Minibinder designs against a RelE/ParE family toxin

The target is a type II toxin-antitoxin system RelE/ParE family toxin from a Chloroflexota bacterium.

Target sequence: MIRFYKDLETGVQPARVWLDGLSSDDEPKKLAALAAVQHVLAVHGIDVCETEWGKNLGNSLYEFRVRHPAGAIRNMFPLPGQASKDLRMGAEPTKILLRIFFTTYGAGFLLLLSGYDKATDPSKGRQKREMKKAAEMAAKAKRGLRARQRDLARRALKK

Starting binder: SLEERFKELLEEELGVEDISDEEVRAFLREFKEEAREKGPEKLEAEERLDIFFKVAKERGIEFDAVFVEPDVVEDLLEILVEAAYS

Here is the predicted structure of the unmutated complex.
């Protein structure tokens, strides 16, 4: 299952804001990101890192890579129990080269941290800064979950 | 009740369809047994979530939700902690 990281101080969800900000001019990119998350990432989890779809960055930080339009993704990875959508690749007016950083909570939950569009800024410096920001979000999220669980456990013992 | 809160979370947030009250009770009982074997005070958050998914898989429960709200993991964790100590 997929959820968006939320900064508890600001209420901002950086990956959601980024995804929603893939504007109407870049709507093929938004559709591709949603199809890839739903049909590939949600099904295979961190196993995407054994393929071209992912990379293990260490310290429970992962990179998910979207390089195909939505129609192609749905054809390559159809969902069980859904009617097959025979979407042929149409004209490709938009280059799709998206990166979505994520971490996990155990085996069952994926936490989307942030994203960036490498097609609009391919610089290594930008990629390094985005990776660092995602790592900081992952660490903060993990610390928050551990603190919450310890607090809940203490309260349960007192009942 | 814990059972009612868990059923509501499963159905409304995790997309579980047609789960009976009896299946909810069986799930919580099996979860509690797994947690007790490992010592409920020794479990960390991710271990509790792993037990949750293990029990769900063993019972053939399917989650139809792909995207869940930010609070779902914390709400689930509250239920799982309470079940482990009940």
């Amino acid at each position: 299952m997929i959820r968006f990281y939320k900064d508890l101080e600001t209420g901002v969800q950086p990956a959601r804001v980024w995804l929603d900000g893939l504007s109407s001019d870049d709507e093929p990119k938004k559709l591709a990101a949603l199809a890839a998350v739903q049909h590939v990432l949600a099904v295979h989890g961190i196993d995407v890192c054994e393929t071209e779809w992912g990379k293990n960055l260490g310290n429970s930080l992962y990179e998910f890579r979207v390089r195909h339009p939505a129609g192609a993704i749905r054809n390559m990875f159809p969902l069980p129990g859904q009617a097959s959508k025979d979407l042929r690749m149409g004209a490709e007016p938009t280059k799709i080269l998206l990166r979505i950083f994520f971490t996990t909570y155990g085996a069952g939950f994926l936490l989307l941290l942030s994203g960036y569009d490498k097609a609009t800024d391919p610089s290594k410096g930008r990629q390094k800064r985005e990776m660092k920001k995602a790592a900081e979000m992952a660490a903060k999220a993990k610390r928050g979950l551990r603190a919450r669980q310890r607090d809940l456990a203490r309260r349960a013992l007192k009942k | 009740s814990l059972e009612e809160r868990f059923k509501e979370l499963l159905e409304e947030e995790l997309g579980v369809e047609d789960i009976s009250d009896e299946e909810v009770r069986a799930f919580l009982r099996e979860f509690k047994e797994e947690a007790r074997e490992k010592g409920p005070e020794k479990l960390e958050a991710e271990e509790r979530l792993d037990i949750f998914f293990k029990v769900a898989k063993e019972r053939g429960i399917e989650f139809d939700a792909v995207f869940v709200e930010p609070d779902v993991v914390e709400d689930l964790l509250e239920i799982l902690v309470e079940a482990a100590y009940s």

Every structure here, and every gain, loss or tie in binding, is computed rather than measured.

Design 1. L49F changes a leucine in the binder's third helix that rests against target Y105 and F109. In this variant, the predicted interaction with the target is strengthened. F49 keeps both partners and reaches target L145, so the larger ring probably fills this hydrophobic patch more completely. Binder R48 also gains a hydrogen bond to target Q149, and binder E69 a salt bridge to target R16. This becomes the working design.

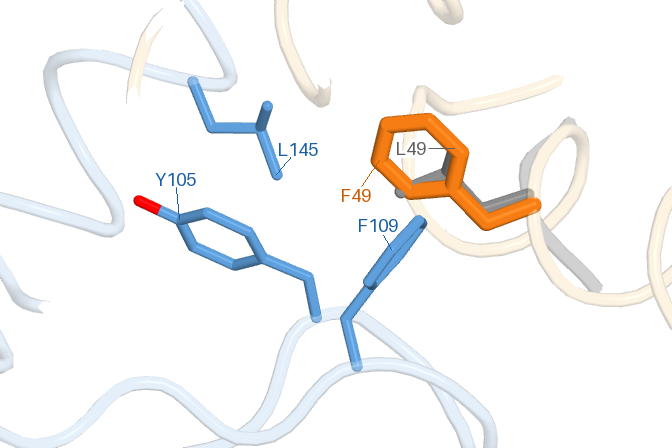
L49F beside target Y105, F109 and L145, with the old side chain gray, the new one orange and target residues blue. In every panel, a dashed line is a polar contact in that particular model; a bond that most other predictions lack is treated as absent in the text.

Design 2. In L9V+E46D+P70D, binder L9 has no lasting contact, loop residue P70 touches target K6, and E46, in the third helix, meets target Y105, the G106 backbone and K142. With these swaps, the binder is predicted to grip worse. V9 stays clear, D46 keeps its partners, and D70 adds a salt bridge to target K6 and hydrogen bonds to R3 and Q13. Binder V68 loses target R3, but the contacts do not clearly explain the decline.

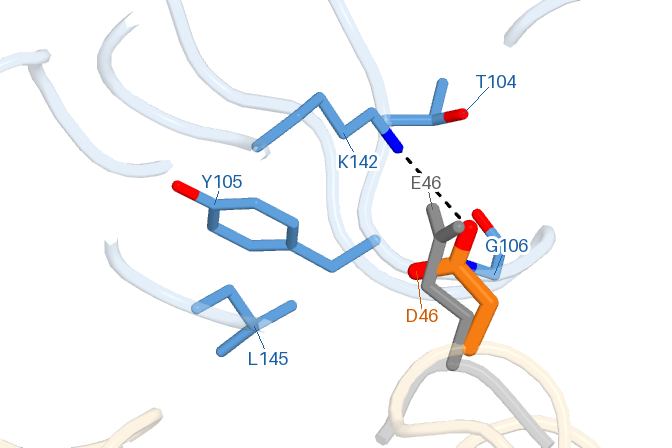
E46D with target Y105, G106 and K142.

Design 3. E69Q+V73Q+L77H alters the binder's loop salt bridge to target R16 and two fourth-helix residues: V73 sits against target R3, Y105 and F109, and L77 against Q149 and L152. The binder's modelled hold loosens sharply. No reliable bound arrangement emerges. Polar groups in two hydrophobic packing positions are a plausible cause, though no swap is isolated.

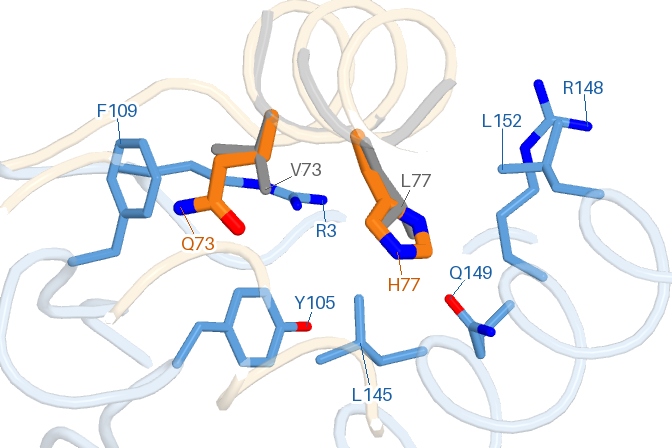
V73Q and L77H laid onto the earlier pose, near target R3, Y105, F109, Q149 and L152.

Design 4. R48L+F67N+E69W replaces the binder's links from R48 to target Q149 and from E69 to target R16, along with the loop ring lying on target I2, F4 and V37. Predicted binding suffers. All three new residues merely graze the target. Binder V66 and V68 lose their backbone hydrogen bonds to target I2, which pairs with binder A65 instead. The loop seems to slip, perhaps for lack of its aromatic anchor.

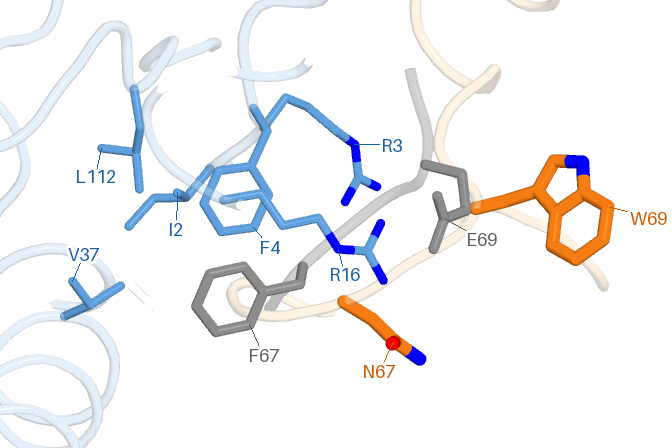
F67N and E69W with target I2, R3, F4, R16 and V37.

Design 5. D50N neutralizes a third-helix aspartate that hydrogen-bonds to the backbone of target A107. Given this swap, computed binding drops. N50 keeps the bond, but binder E46 loses its own to target G106. A carboxylate may hold this target loop better than an amide does.

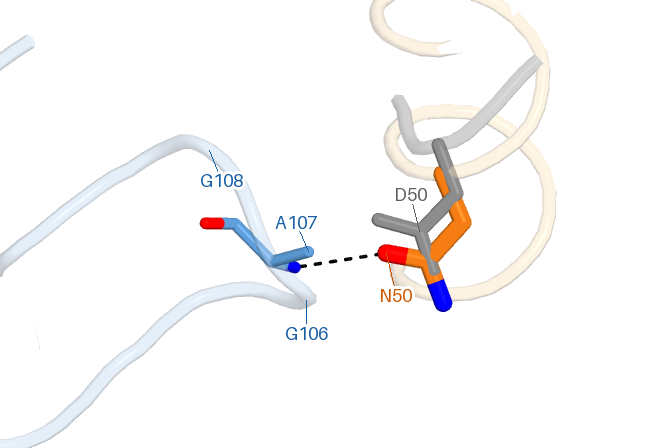
D50N beside target G106, A107 and G108.

Design 6. E46Y+F53Y+E78F changes binder E46, paired with target K142; F53, lying on target M1, G108 and F109; and E78, which meets target R148 and L152. In this variant, the predicted interaction is greatly weakened. The model finds no dependable placement. Removing two salt bridges and adding a hydroxyl to a nonpolar patch could each contribute.

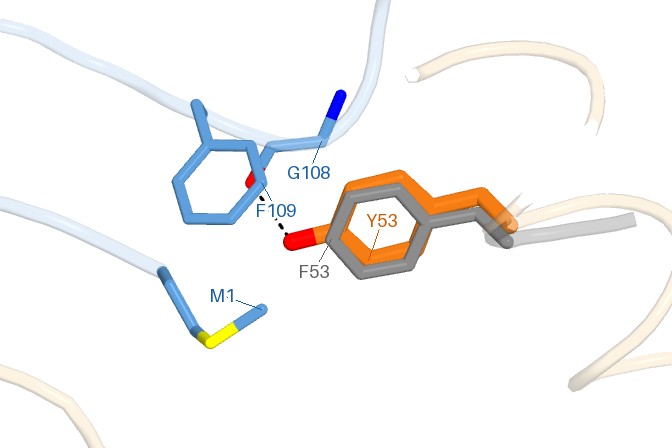
F53Y with target M1, G108 and F109.

Design 7. E46D alone shortens the binder glutamate that touches target Y105, hydrogen-bonds to G106 and forms a salt bridge with K142. With this swap, the binder is expected to grip worse. All those contacts persist, so they offer no direct explanation. Aspartate may reach them with poorer geometry, which could also account for design 2.

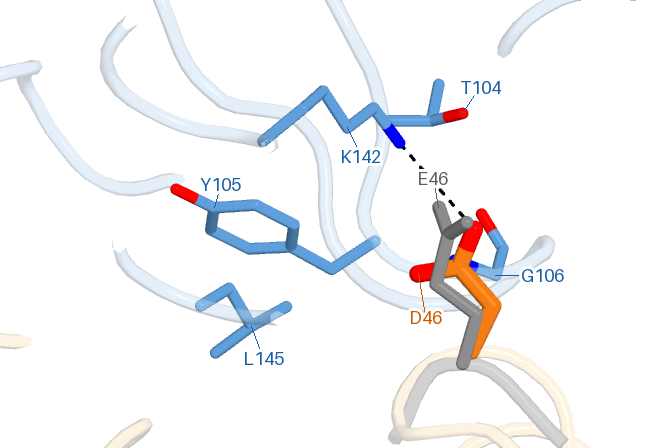
E46D among target T104, Y105, G106, K142 and L145.

Design 8. A45M enlarges a third-helix alanine set against target L145 and Q149. The binder's predicted hold loosens considerably. M45 reaches target Y105 and L145, but binder F49 loses L145 and binder E46 loses its bond to target G106. Despite some new contacts elsewhere, methionine appears to crowd out its neighbors.

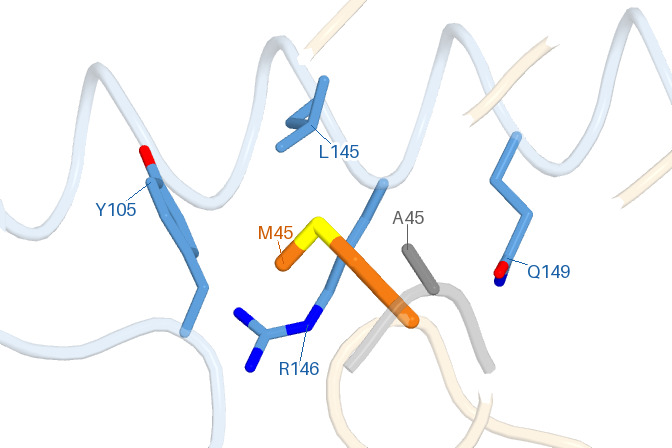
A45M with target Y105, L145, R146 and Q149.

Design 9. E82F replaces a glutamate in the binder's fourth helix that has no lasting target contact. Predicted binding is essentially unaffected. F82 settles on target A156, a small contact that apparently adds little. The working design still carries only L49F.

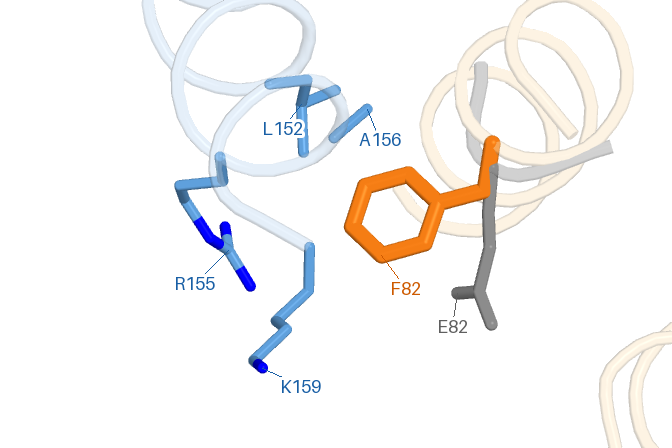
E82F near target L152, R155, A156 and K159.

Design 10. In F31V+P70D+D71G, binder P70 touches target K6, while second-helix F31 and loop residue D71 make no consistent contact. Given these swaps, computed binding rises. D70 forms salt bridges with target R3 and K6, G71 brushes R3, and V31 stays clear. An acid plausibly suits this basic patch, but P70D also appears in the weaker design 2 and is never tested alone. All three swaps enter the working design.

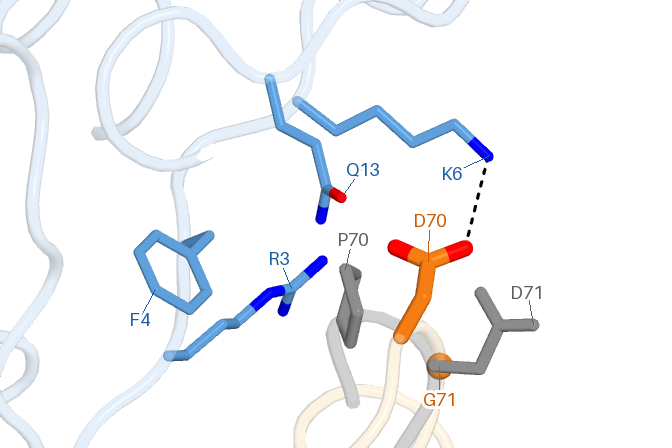
P70D and D71G with target R3, F4, K6 and Q13.

Design 11. E44V+F63Q+L77Y changes binder loop residues E44, which skims target R146 and Q149, and F63, which covers target M1, plus L77, against target Q149 and L152. In this variant, the modelled interaction is much weakened. The binder shifts: V44 lands on target A156, Y77 on L152 and R155, and Q63 only grazes Q38. Binder L14 also leaves target M1. Lost packing at M1 and extra bulk at binder position 77 may both unseat it.

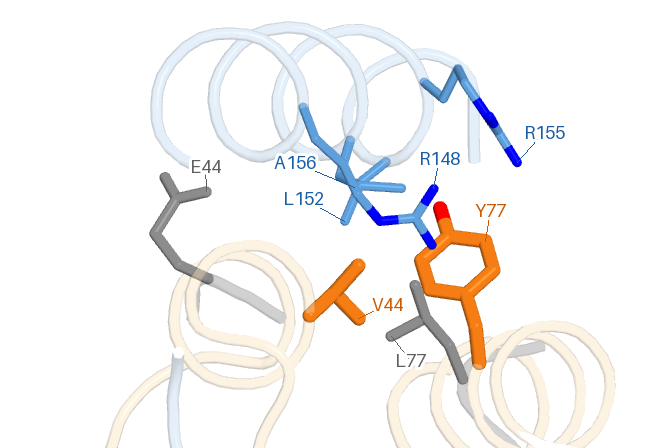
L77Y and E44V near target R148, L152, R155 and A156, with the old binder laid onto the new pose.

Design 12. D21S+E69R+E82F changes binder residues in the second helix, loop and fourth helix, none of which now holds a stable target contact. With these swaps, the binder is predicted to grip better. F82 lies on target R155 and A156, binder E78 gains a salt bridge to R155, and S21 and R69 make no lasting contact. The ring may help position that arginine, but E82F alone was neutral in design 9, so the gain belongs to the combination. It becomes the working design.

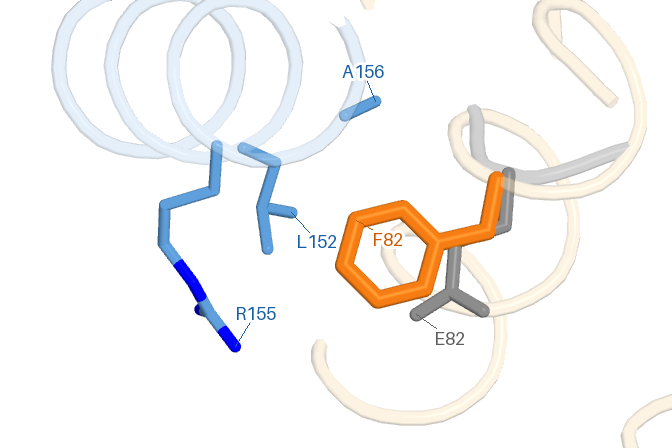
E82F with target L152, R155 and A156.

Design 13. L43F+E44P+V68G alters two binder loop residues that skim target Q149, and V68, which touches target M1 and R3 and pairs with the I2 backbone. The binder's computed hold loosens. F43 gains a backbone hydrogen bond to target Q149, but P44 and G68 hardly engage. Binder A65 again replaces V66 opposite target I2, and binder D70 loses target R3. Flexible glycine may let the loop slide out of register.

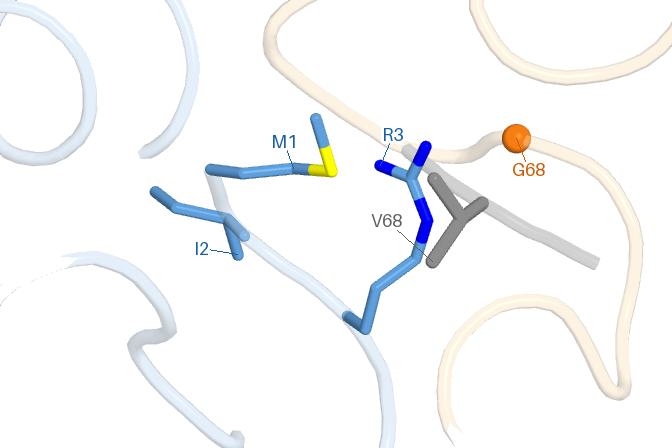
V68G beside target M1, I2 and R3.

Design 14. E46D+V66E+E78L changes binder E46 and E78, salt-bridged to target K142 and R155 respectively, and V66, backbone-paired with target I2. Predicted binding suffers badly. None of the new residues keeps a stable contact, and binder D70 and V73 lose target R3. E46D is already unfavorable alone, and disturbing two more attachment points probably compounds it.

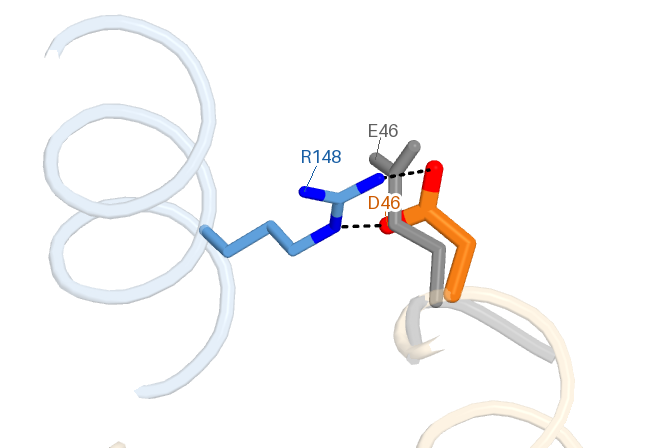
E46D with target R148, the old binder laid onto the new pose.

Design 15. E44Y+F82V+Y85F changes binder E44, skimming target R146 and Q149; F82, on target R155 and A156; and Y85, on target A153, A156 and L157. Given these swaps, expected binding drops. F85 keeps its partners and Y44 brushes target Q149, but V82 loses contact. Binder E78 loses target R155, consistent with the ring supporting that bridge, and binder E46 loses its bond to target G106.

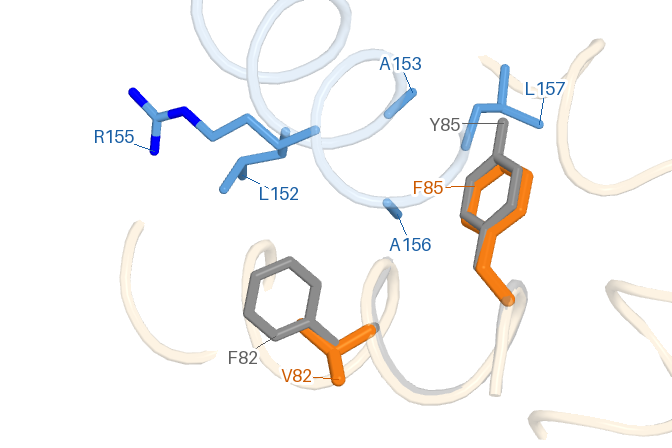
Y85F and F82V with target L152, A153, R155, A156 and L157.

The best overall is design 12, carrying D21S+F31V+L49F+E69R+P70D+D71G+E82F. It is predicted to bind far better than the starting binder, with a confidently modelled interface.

Final binder: SLEERFKELLEEELGVEDISSEEVRAFLREVKEEAREKGPEKLEAEERFDIFFKVAKERGIEFDAVFVRDGVVEDLLEILVFAAYS

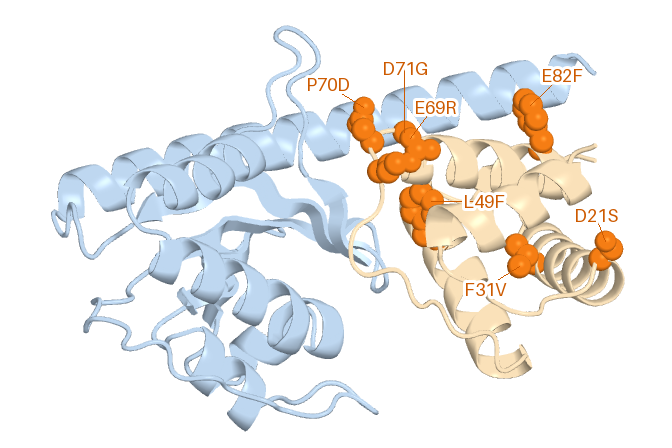
The final complex, with the target pale blue, the binder pale orange and side chains that differ from the start as orange spheres.

The predictions favor a binder whose third helix places phenylalanine at 49 against target Y105, F109 and L145, a small residue at 45, glutamate at 46 for target G106 and K142, and aspartate at 50 for target A107. Single swaps support each of these choices.

The remaining preferences rest on contacts and combined swaps. Binder L14, F53 and F63 give target M1 a hydrophobic cover. Binder V66 and V68 pair with the target's first strand, F67 anchors on target I2, F4 and V37, and the acids D70 and E74 meet target R3, with D70 also reaching K6. In the binder's fourth helix, aliphatic V73, L76, L77 and V81 line the target surface from F109 to L152, E78 pairs with target R155, and aromatic residues at 82 and 85 cover target A156.

The predictions argue against bulk at binder position 45, shortening E46 or neutralizing D50. More tentatively, they disfavor polar residues at the hydrophobic anchors, removal of E78, and glycine or charge in the strand-pairing stretch from 66 to 68.